The target was a six-bladed beta-propeller from a Chloroflexota bacterium, and the sequence used may be one domain of that protein. The site comprised two stretches of beta strand and their adjoining loops, offering hydrophobic side chains, polar groups and exposed backbone.

Target sequence: MAPRRSVYVADYGNYRVQRFTSEGVFVSNWGTQGSGDGQFNSASGITIASDGNVYVSDYNNNRVQKFTEHGVYVVAWGTAGAGDGQFSATLGNVAVAPDGSVYVVDGGISRIQKFSEVP

The binder began as this 121-residue nanobody: QVQLQESGGGVVGPGGSLRLACAFSGRISDIKALAWFRQTPGEERDFVAAIYGAGRIVSYGDFVEGRFTITRDNAKNTVNLQMNFLKPEDTADYYCAAIGRYNRNYEYDYWGQGTQVTVSS

The two are predicted to dock like this:
């Protein structure tokens, strides 16, 4: 079976991510308010990588979280701050390159940081 | 409390390699991130590399350009920096640093004493 394309939406007011088919039919959702794995404190940006994995900017937790296409938590990283490897209070968009590199825009300090996953 | 101790610094010629190690101890489960920084006299501290997500995510300073590799050995409680193709401009004191799980200020809380790397012709 060929996988169906999915649309992911940050449901800001409900601290969750919702998944729909390309036709807008509800598939699933995940998330609750909090700072734990799979929890959000303002999901501000969502990017789907070419391998289907989903990256979410968790704005008020100053971190990025990675999930499978089905919403299963994989890993999170980031801490509050202006230093290298840290995210300011205005953490913005995430982009994922074909090679798997993750670029995170930190609008509060006008910079982009590159991250990689260790094989 | 987390304690950090660097080792592996030394003198090497241009194009050479060194492997730095940082042993960490104490409340290890509280560590959110481990990093290497470097500082030359009279200059601000430069970010070299960091490792997050219990060793699964890494980032590097732009000047690294693929020459250095950060790894974390959870069995030995070390974070290592393999430095290849060293240049004279890599000469600096290298510091290991960590962010604790309960850090309310979201800054690197713990620092090692540093280890000197000298790249000379």
């Amino acid at each position: 079976m060929a996988p169906r394309r999915s649309v992911y939406v940050a449901d800001y007011g409900n601290y969750r991510v919702q998944r729909f088919t390309s036709e807008g039919v509800f598939v699933s959702n995940w998330g609750t308010q909090g700072s734990g794995d799979g929890q959000f404190n303002s999901a501000s940006g969502i990017t789907i990588a070419s391998d289907g994995n989903v990256y979410v900017s968790d704005y008020n937790n100053n971190r990025v979280q990675k999930f499978t296409e089905h919403g299963v938590y994989v890993v999170a990283w980031g801490t509050a701050g202006a230093g290298d490897g840290q995210f300011s209070a205005t953490l913005g968009n995430v982009a994922v390159a074909p090679d798997g590199s993750v670029y995170v825009v930190d609008g509060g300090i006008s910079r982009i940081q590159k991250f990689s996953e260790v094989p | 409390q987390v304690q950090l101790q660097e080792s592996g610094g030394g003198v090497v010629g241009p194009g050479g390699s060194l492997r730095l190690a940082c042993a960490f101890s104490g409340r290890i489960s509280d560590i959110k991130a481990l990093a290497w920084f470097r500082q030359t006299p009279g200059e601000e501290r430069d970010f070299v590399a960091a490792i997050y997500g219990a060793g699964r995510i890494v980032s590097y300073g732009d000047f690294v350009e693929g020459r250095f590799t950060i790894t974390r050995d959870n069995a030995k409680n070390t974070v290592n920096l393999q430095m290849n193709f060293l240049k004279p401009e890599d000469t600096a004191d290298y510091y290991c640093a960590a962010i604790g799980r309960y850090n309310r200020n979201y800054e690197y809380d713990y620092w090692g004493q540093g280890t000197q790397v000298t790249v000379s012709s």

Every structure and binding effect described here was computed rather than measured. Numbering is sequential along each chain, not by an antibody scheme, and residues belong to the binder unless marked as the target's.

At the outset, the binder's second recognition loop, CDR2, lay against target Val75, Trp77 and Phe115, while CDR1 and CDR3 reached the target loop running from Thr79 to Gln86. Each step applied script-chosen edits to the best design so far, called the baseline.

## Step 1: positions 59 and 108

Together, p.Ser59Met in CDR2 and p.Tyr108His in CDR3 were expected to raise affinity for the target. Serine had touched only target Phe115, whereas the longer, flexible methionine also reached target Asp84, Gly85 and Gln113. Position 108 gave up a faint contact with target Asp84, and Tyr52 gained a hydrogen bond to the backbone of target Gly85. Methionine's wider packing was a plausible cause, though it was not tested alone. Both edits were kept.

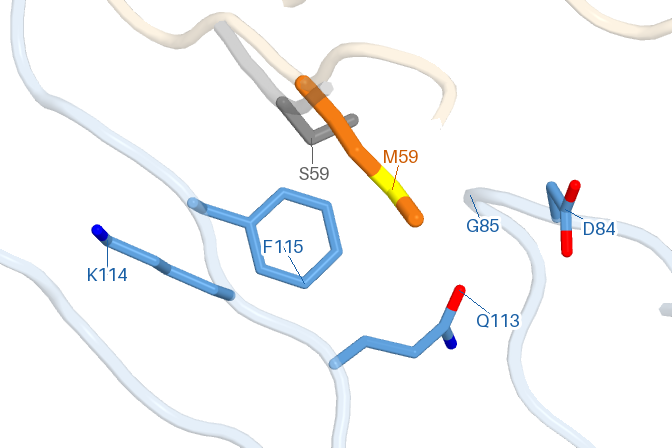
The p.Ser59Met edit, with the old side chain gray, the new one orange, and target Asp84, Gly85, Gln113, Lys114 and Phe115 blue. These views use one predicted model apiece and draw its polar contacts as dashes; some don't hold up in repeat predictions, and the text doesn't count them.

## Step 2: positions 55 and 59

For p.Gly55Ser with p.Met59Leu, both in CDR2, the direction of predicted binding was steeply downward. Gly55 had grazed target Val118, and Met59 had spanned the target's loop and strand. The variant could not be placed reliably, so no new contacts explained the loss, and it was discarded.

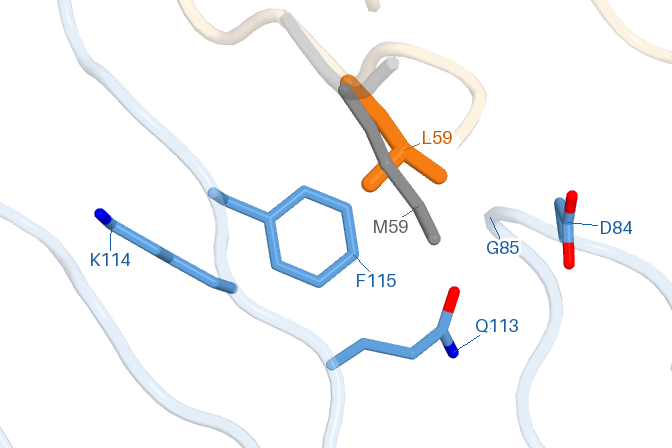
The p.Met59Leu edit beside target Asp84, Gly85, Gln113 and Phe115.

## Step 3: position 106

In the model, p.Tyr106Leu in CDR3 left the binder about as sticky as before. Although Tyr106 had touched the target in the starting design, it had no lasting contact in this baseline, and neither did leucine. There was probably little to lose, and the baseline stood.

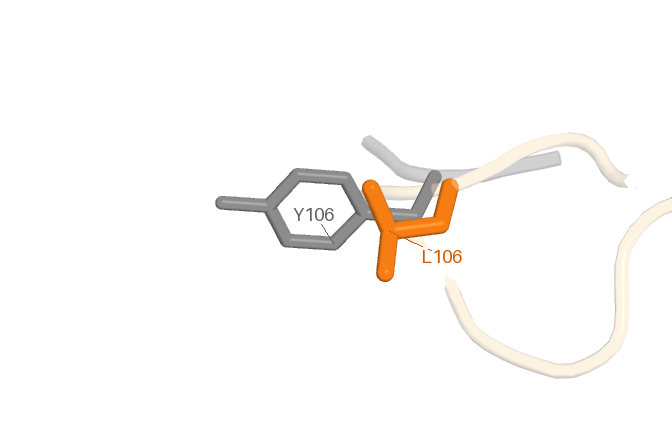
The p.Tyr106Leu edit, with no target residue near enough to draw.

## Step 4: positions 52 and 99

Swapped into the baseline, p.Tyr52Leu in CDR2 and p.Ile99Leu in CDR3 boosted predicted binding. Leu52 still met target Trp77 and Phe115 but gave up tyrosine's contacts with target Gly78 and Gly85, including the hydrogen bond. Position 99 shifted from target Thr79 to Gln86, and Val58 lost touch with target Val118. A smaller hydrophobic side chain may have suited the aromatic patch, though the contacts alone did not explain the gain. Both edits were carried forward.

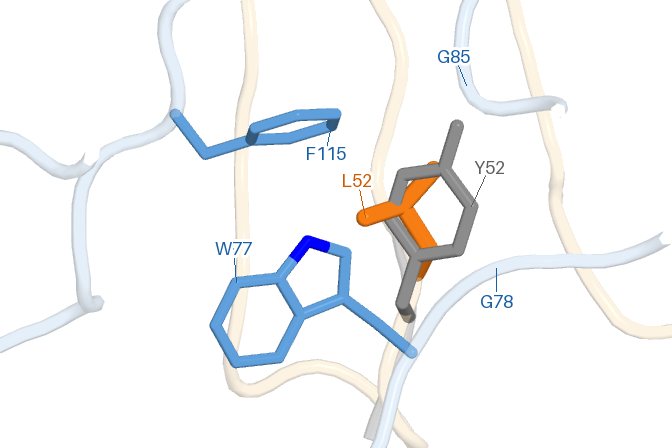
The p.Tyr52Leu edit beside target Trp77, Gly78, Gly85 and Phe115.

## Step 5: positions 53, 55 and 99

All told, the variant with p.Gly53Lys, p.Gly55Ala and p.Leu99Arg was predicted to bind far more weakly. It had no dependable placement. Gly53 had lain lightly against target Val75, Ala76 and Trp77, a largely nonpolar surface where a long, charged lysine might fit poorly. The added methyl at 55, or arginine replacing the leucine against target Gln86, could also have contributed. None was kept.

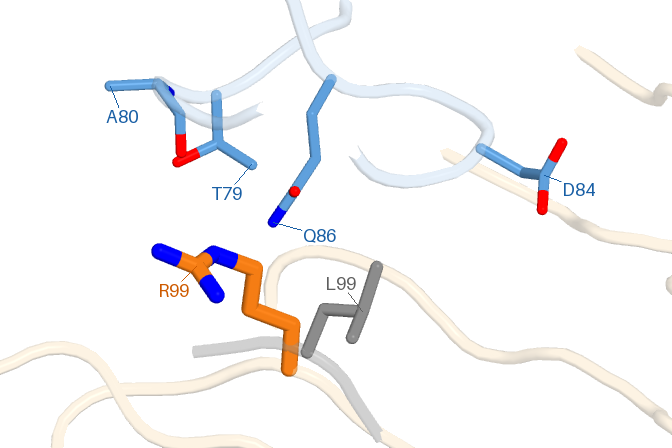
The p.Leu99Arg edit, with the variant laid onto the earlier pose, near target Thr79, Ala80, Asp84 and Gln86.

## Step 6: positions 52, 99 and 107

In a word, the prediction for p.Leu52Tyr, p.Leu99Ile and p.Glu107Leu was worse. Tyr52 recovered its hydrogen bond to target Gly85, Ile99 touched target Thr79 as well as Gln86, and Val58 regained target Val118. In CDR3, however, Glu107 had hydrogen-bonded to target Gln86, which a leucine side chain cannot do, and Leu107 only brushed target Thr79 and Ala80. Either that loss or the reversal of step 4 may have outweighed the recovered contacts. The baseline stayed.

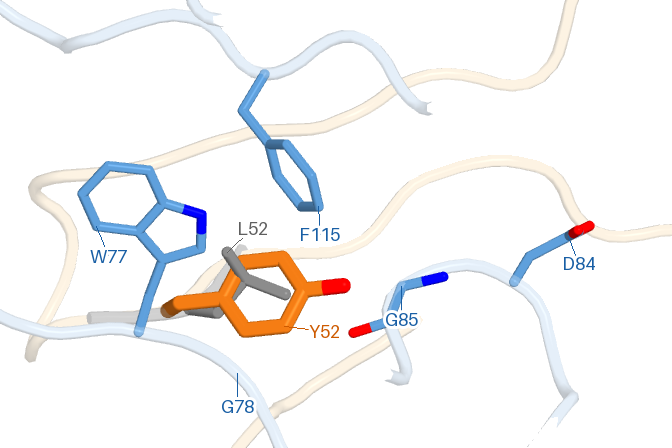
The p.Leu52Tyr edit beside target Trp77, Gly78, Asp84, Gly85 and Phe115.

## Step 7: positions 51, 99 and 108

The combination of p.Ile51Val, p.Leu99Ile and p.His108Tyr was expected to raise affinity. Position 51 in CDR2 made no lasting contact either way, and position 99 stayed against target Gln86. Tyr108, longer than histidine, formed a hydrogen bond to the backbone of target Asp84. Elsewhere, Val58 regained target Val118, and Tyr106 settled against target Ala80 and Gly81. A closer fit of CDR3 to the target loop may have helped, and all three edits entered the baseline.

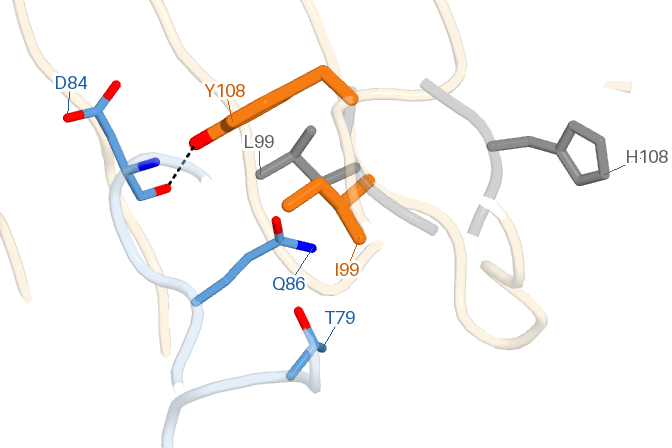
The p.Leu99Ile and p.His108Tyr edits with target Thr79, Asp84 and Gln86.

## Step 8: positions 53 and 56

With p.Gly53Ser and p.Arg56Asn in CDR2, computed binding went sharply downward. Arg56 had rested on target Val74 and Val75 and hydrogen-bonded to the backbones of target Val74 and Val118. Asparagine may have been too short, or serine too crowded at 53, but no trustworthy complex emerged to distinguish these ideas. Both edits were dropped.

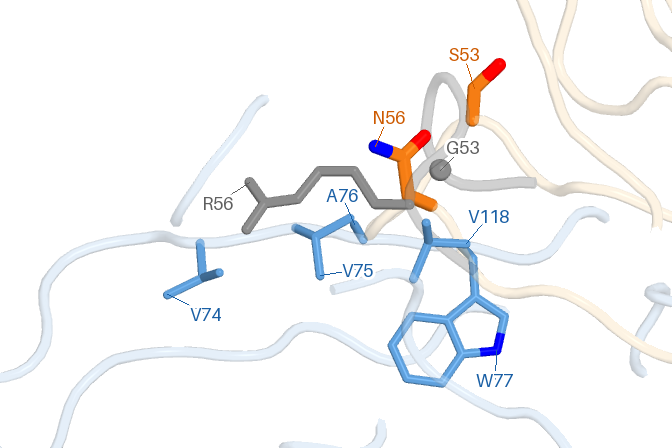
The p.Arg56Asn and p.Gly53Ser edits, laid onto the earlier pose, near target Val74, Val75, Ala76, Trp77 and Val118.

## Step 9: position 106

As modelled, p.Tyr106Lys rendered the binder stickier toward the target. Lysine kept the contact with target Ala80 but not Gly81. Nearby Asn103 gained a hydrogen bond to target Gln86, while Val58 lost target Val118. No salt bridge appeared, so the benefit may have been indirect, with a flexible, water-compatible side chain letting CDR3 settle differently. The edit was kept.

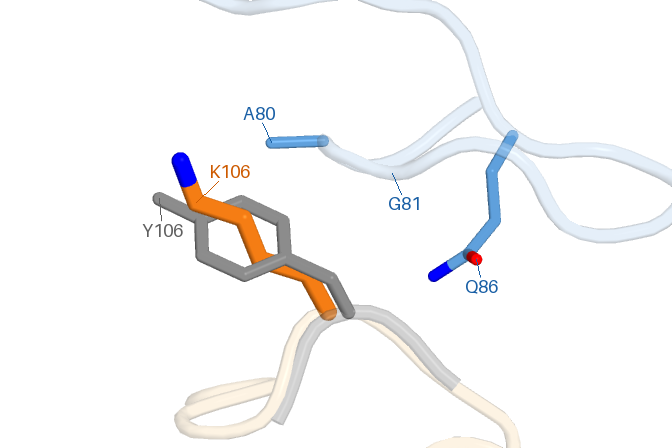
The p.Tyr106Lys edit beside target Ala80, Gly81 and Gln86.

## Step 10: positions 59 and 108

Introduced into the baseline, p.Met59Tyr and p.Tyr108Leu severely impaired predicted binding. The variant's position on the target was uncertain. A rigid ring might not fit where methionine had bent, and leucine lacked any polar group to replace Tyr108's hydrogen bond to target Asp84. Neither edit was retained.

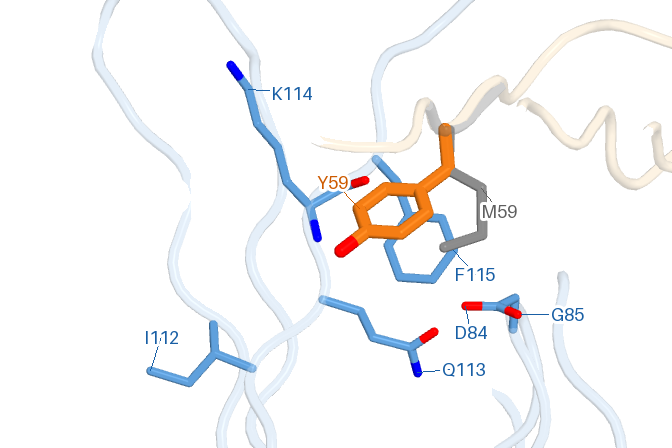
The p.Met59Tyr edit, with the variant laid onto the earlier pose, near target Asp84, Gly85, Gln113 and Phe115.

## Step 11: position 56

Overall, the p.Arg56Gly variant was computed to bind far more weakly. The backbone hydrogen bond to target Val118 survived, but the bond to target Val74 and the packing against target Val75 vanished. Met59 and Lys106 also lost contacts, while Leu52 and Val58 gained some. As a lone edit, this showed that arginine mattered, probably because its long side chain offered both nonpolar surface and hydrogen-bond donors. Arg56 stayed.

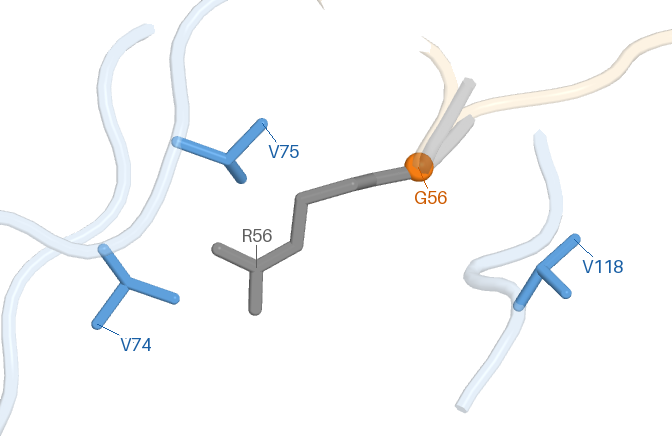
The p.Arg56Gly edit beside target Val74, Val75 and Val118.

## Step 12: position 55

Put briefly, the prediction for p.Gly55Leu was much worse. Like glycine, leucine only grazed target Val118, so its own contacts explained little. Leu52, Val58 and Arg72 gained contacts, but Ile57 lost target Glu117, and Ile99 and Asn103 lost target Gln86. Glycine permits backbone angles that other residues resist, so replacing it may have reshaped CDR2 and shifted the binder. The edit was rejected.

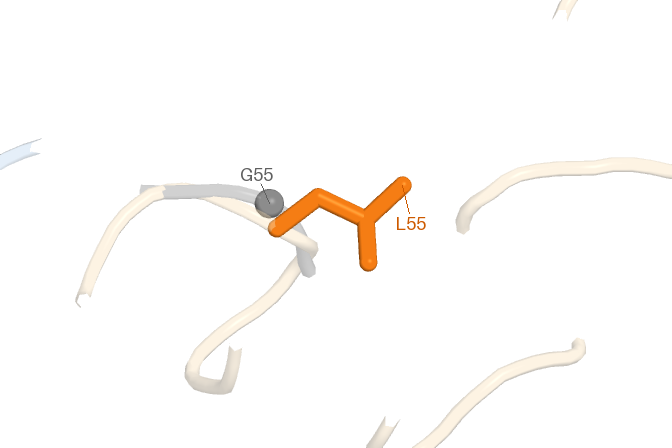
The p.Gly55Leu edit, with no target residue close enough to show.

## Step 13: positions 55 and 59

Together, p.Gly55Tyr and p.Met59Ala were expected to lower affinity greatly. Tyr55 merely brushed target Val118, and the short Ala59 reached only target Phe115, as serine once had. Arg56 gained a salt bridge to target Glu117 and Lys106 a backbone hydrogen bond to target Gln86, but Ile99 and Asn103 again lost that glutamine. Both loop strain and reduced packing were plausible causes. The baseline was unchanged.

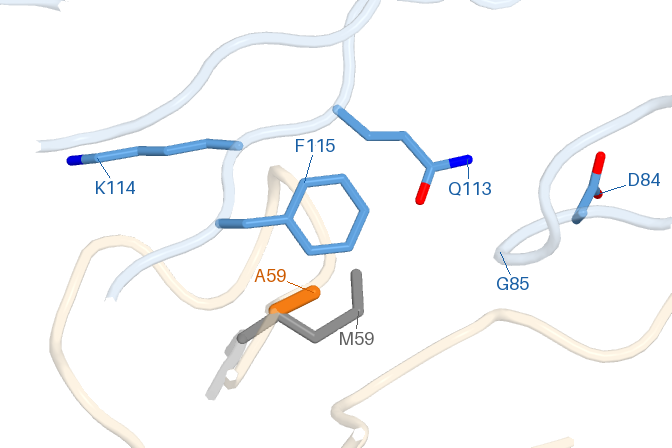
The p.Met59Ala edit beside target Asp84, Gly85, Gln113 and Phe115.

## Step 14: positions 52, 58 and 108

For p.Leu52Thr, p.Val58Trp and p.Tyr108Trp, predicted binding fell steeply. No reliable arrangement of the complex was found. Leu52 had covered target Gly85 and Phe115, Val58 had paired backbones with target Ser116, and Tyr108 had bonded to target Asp84. Threonine may have offered too little hydrophobic surface, or either tryptophan too much bulk. All three edits were discarded.

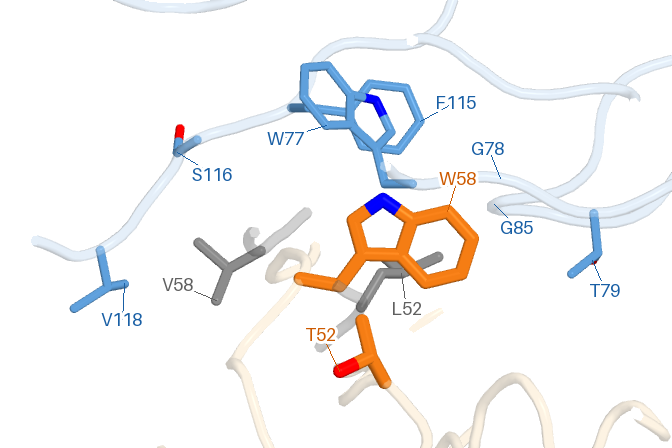
The p.Val58Trp and p.Leu52Thr edits with target Trp77, Gly85, Phe115, Ser116 and Val118.

## Step 15: position 107

In the model, p.Glu107Arg made the binder neither appreciably more nor less sticky. By now Glu107 only skimmed target Gln86, and arginine did likewise. Tolerance of a charge reversal suggested that charge mattered little here. The baseline kept glutamate.

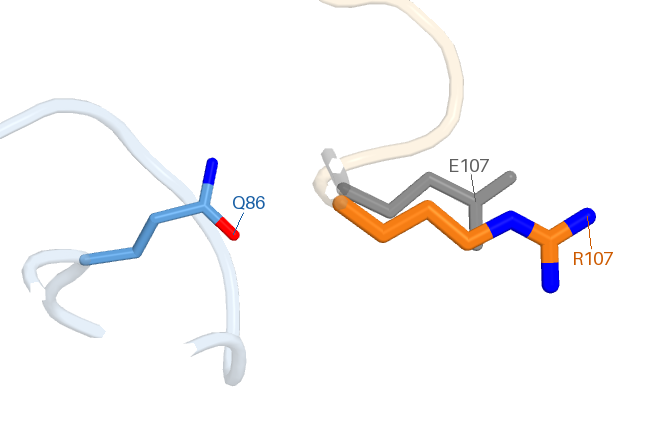
The p.Glu107Arg edit beside target Gln86.

## Step 16: positions 32, 99 and 103

Swapped into the baseline, p.Lys32Pro in CDR1 with p.Ile99Tyr and p.Asn103Val in CDR3 greatly impaired computed binding. Position 32 lost target Thr79, and position 99 lost target Gln86. Asn103 had hydrogen-bonded to target Gln86 and the backbone of target Ala80, whereas nonpolar valine simply leaned on target Asp84. Met59 and Lys106 lost contacts too. The hold on the target loop seemed to have loosened, though no single edit could be blamed, and none was kept.

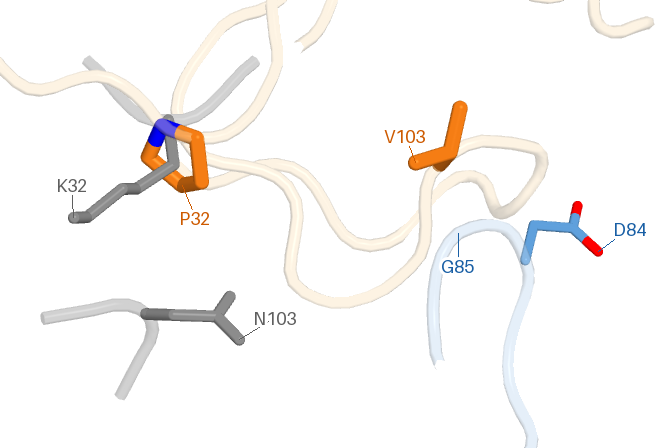
The p.Asn103Val and p.Lys32Pro edits, with the old binder laid onto the new pose, near target Asp84 and Gly85.

## Step 17: positions 32 and 57

All told, the variant with p.Lys32Thr and p.Ile57Val was predicted to bind about as well as the baseline. Thr32 still met target Thr79. In CDR2, Val57 lost target Glu117 but retained target Val75, Trp77 and Phe115, and that hydrophobic packing may have sufficed even though Asn103 lost its bond to target Gln86. The baseline remained in place.

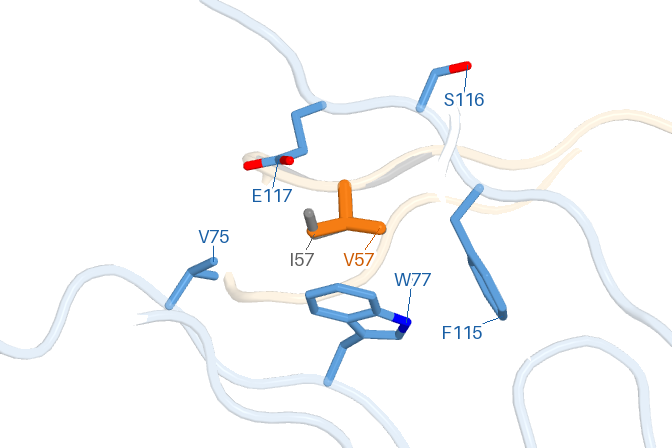
The p.Ile57Val edit beside target Val75, Trp77, Phe115, Ser116 and Glu117.

## What the predictions favored

The best design was the one made in step 9, which was predicted to bind far better than the start. Its net edits were p.Ile51Val, p.Tyr52Leu, p.Ser59Met and p.Tyr106Lys, and its interface was modelled with confidence.

Final sequence: QVQLQESGGGVVGPGGSLRLACAFSGRISDIKALAWFRQTPGEERDFVAAVLGAGRIVMYGDFVEGRFTITRDNAKNTVNLQMNFLKPEDTADYYCAAIGRYNRNKEYDYWGQGTQVTVSS

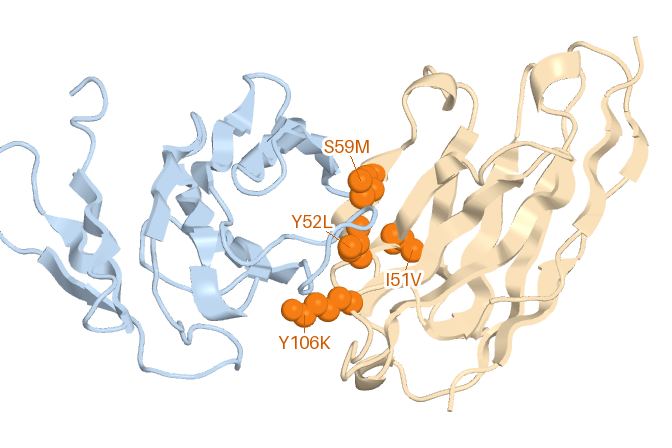
The whole final complex, with the target pale blue, the binder pale orange and side chains that differ from the start as orange spheres.

The predictions favored hydrophobic CDR2 side chains around target Phe115: leucine at 52, isoleucine or valine at 57, and flexible methionine at 59, although these positions were only edited alongside others. Beside them, Val58 paired with the backbone of target Ser116, and the long Arg56 reached target Val74 and Val75.

Along the target's loop, the favored design combined packing from Lys32, framework Phe47 and Ile99 with hydrogen bonds from the polar Asn103 and Tyr108. Lysine was preferred over tyrosine at 106, while 107 accepted either charge.

The clearest things to avoid were removing the side chain of Arg56 and adding bulk at Gly55. Every variant that replaced Gly53 or Met59 also fared far worse, as did those with large aromatics at 58 or 99, though accompanying edits made those warnings less certain.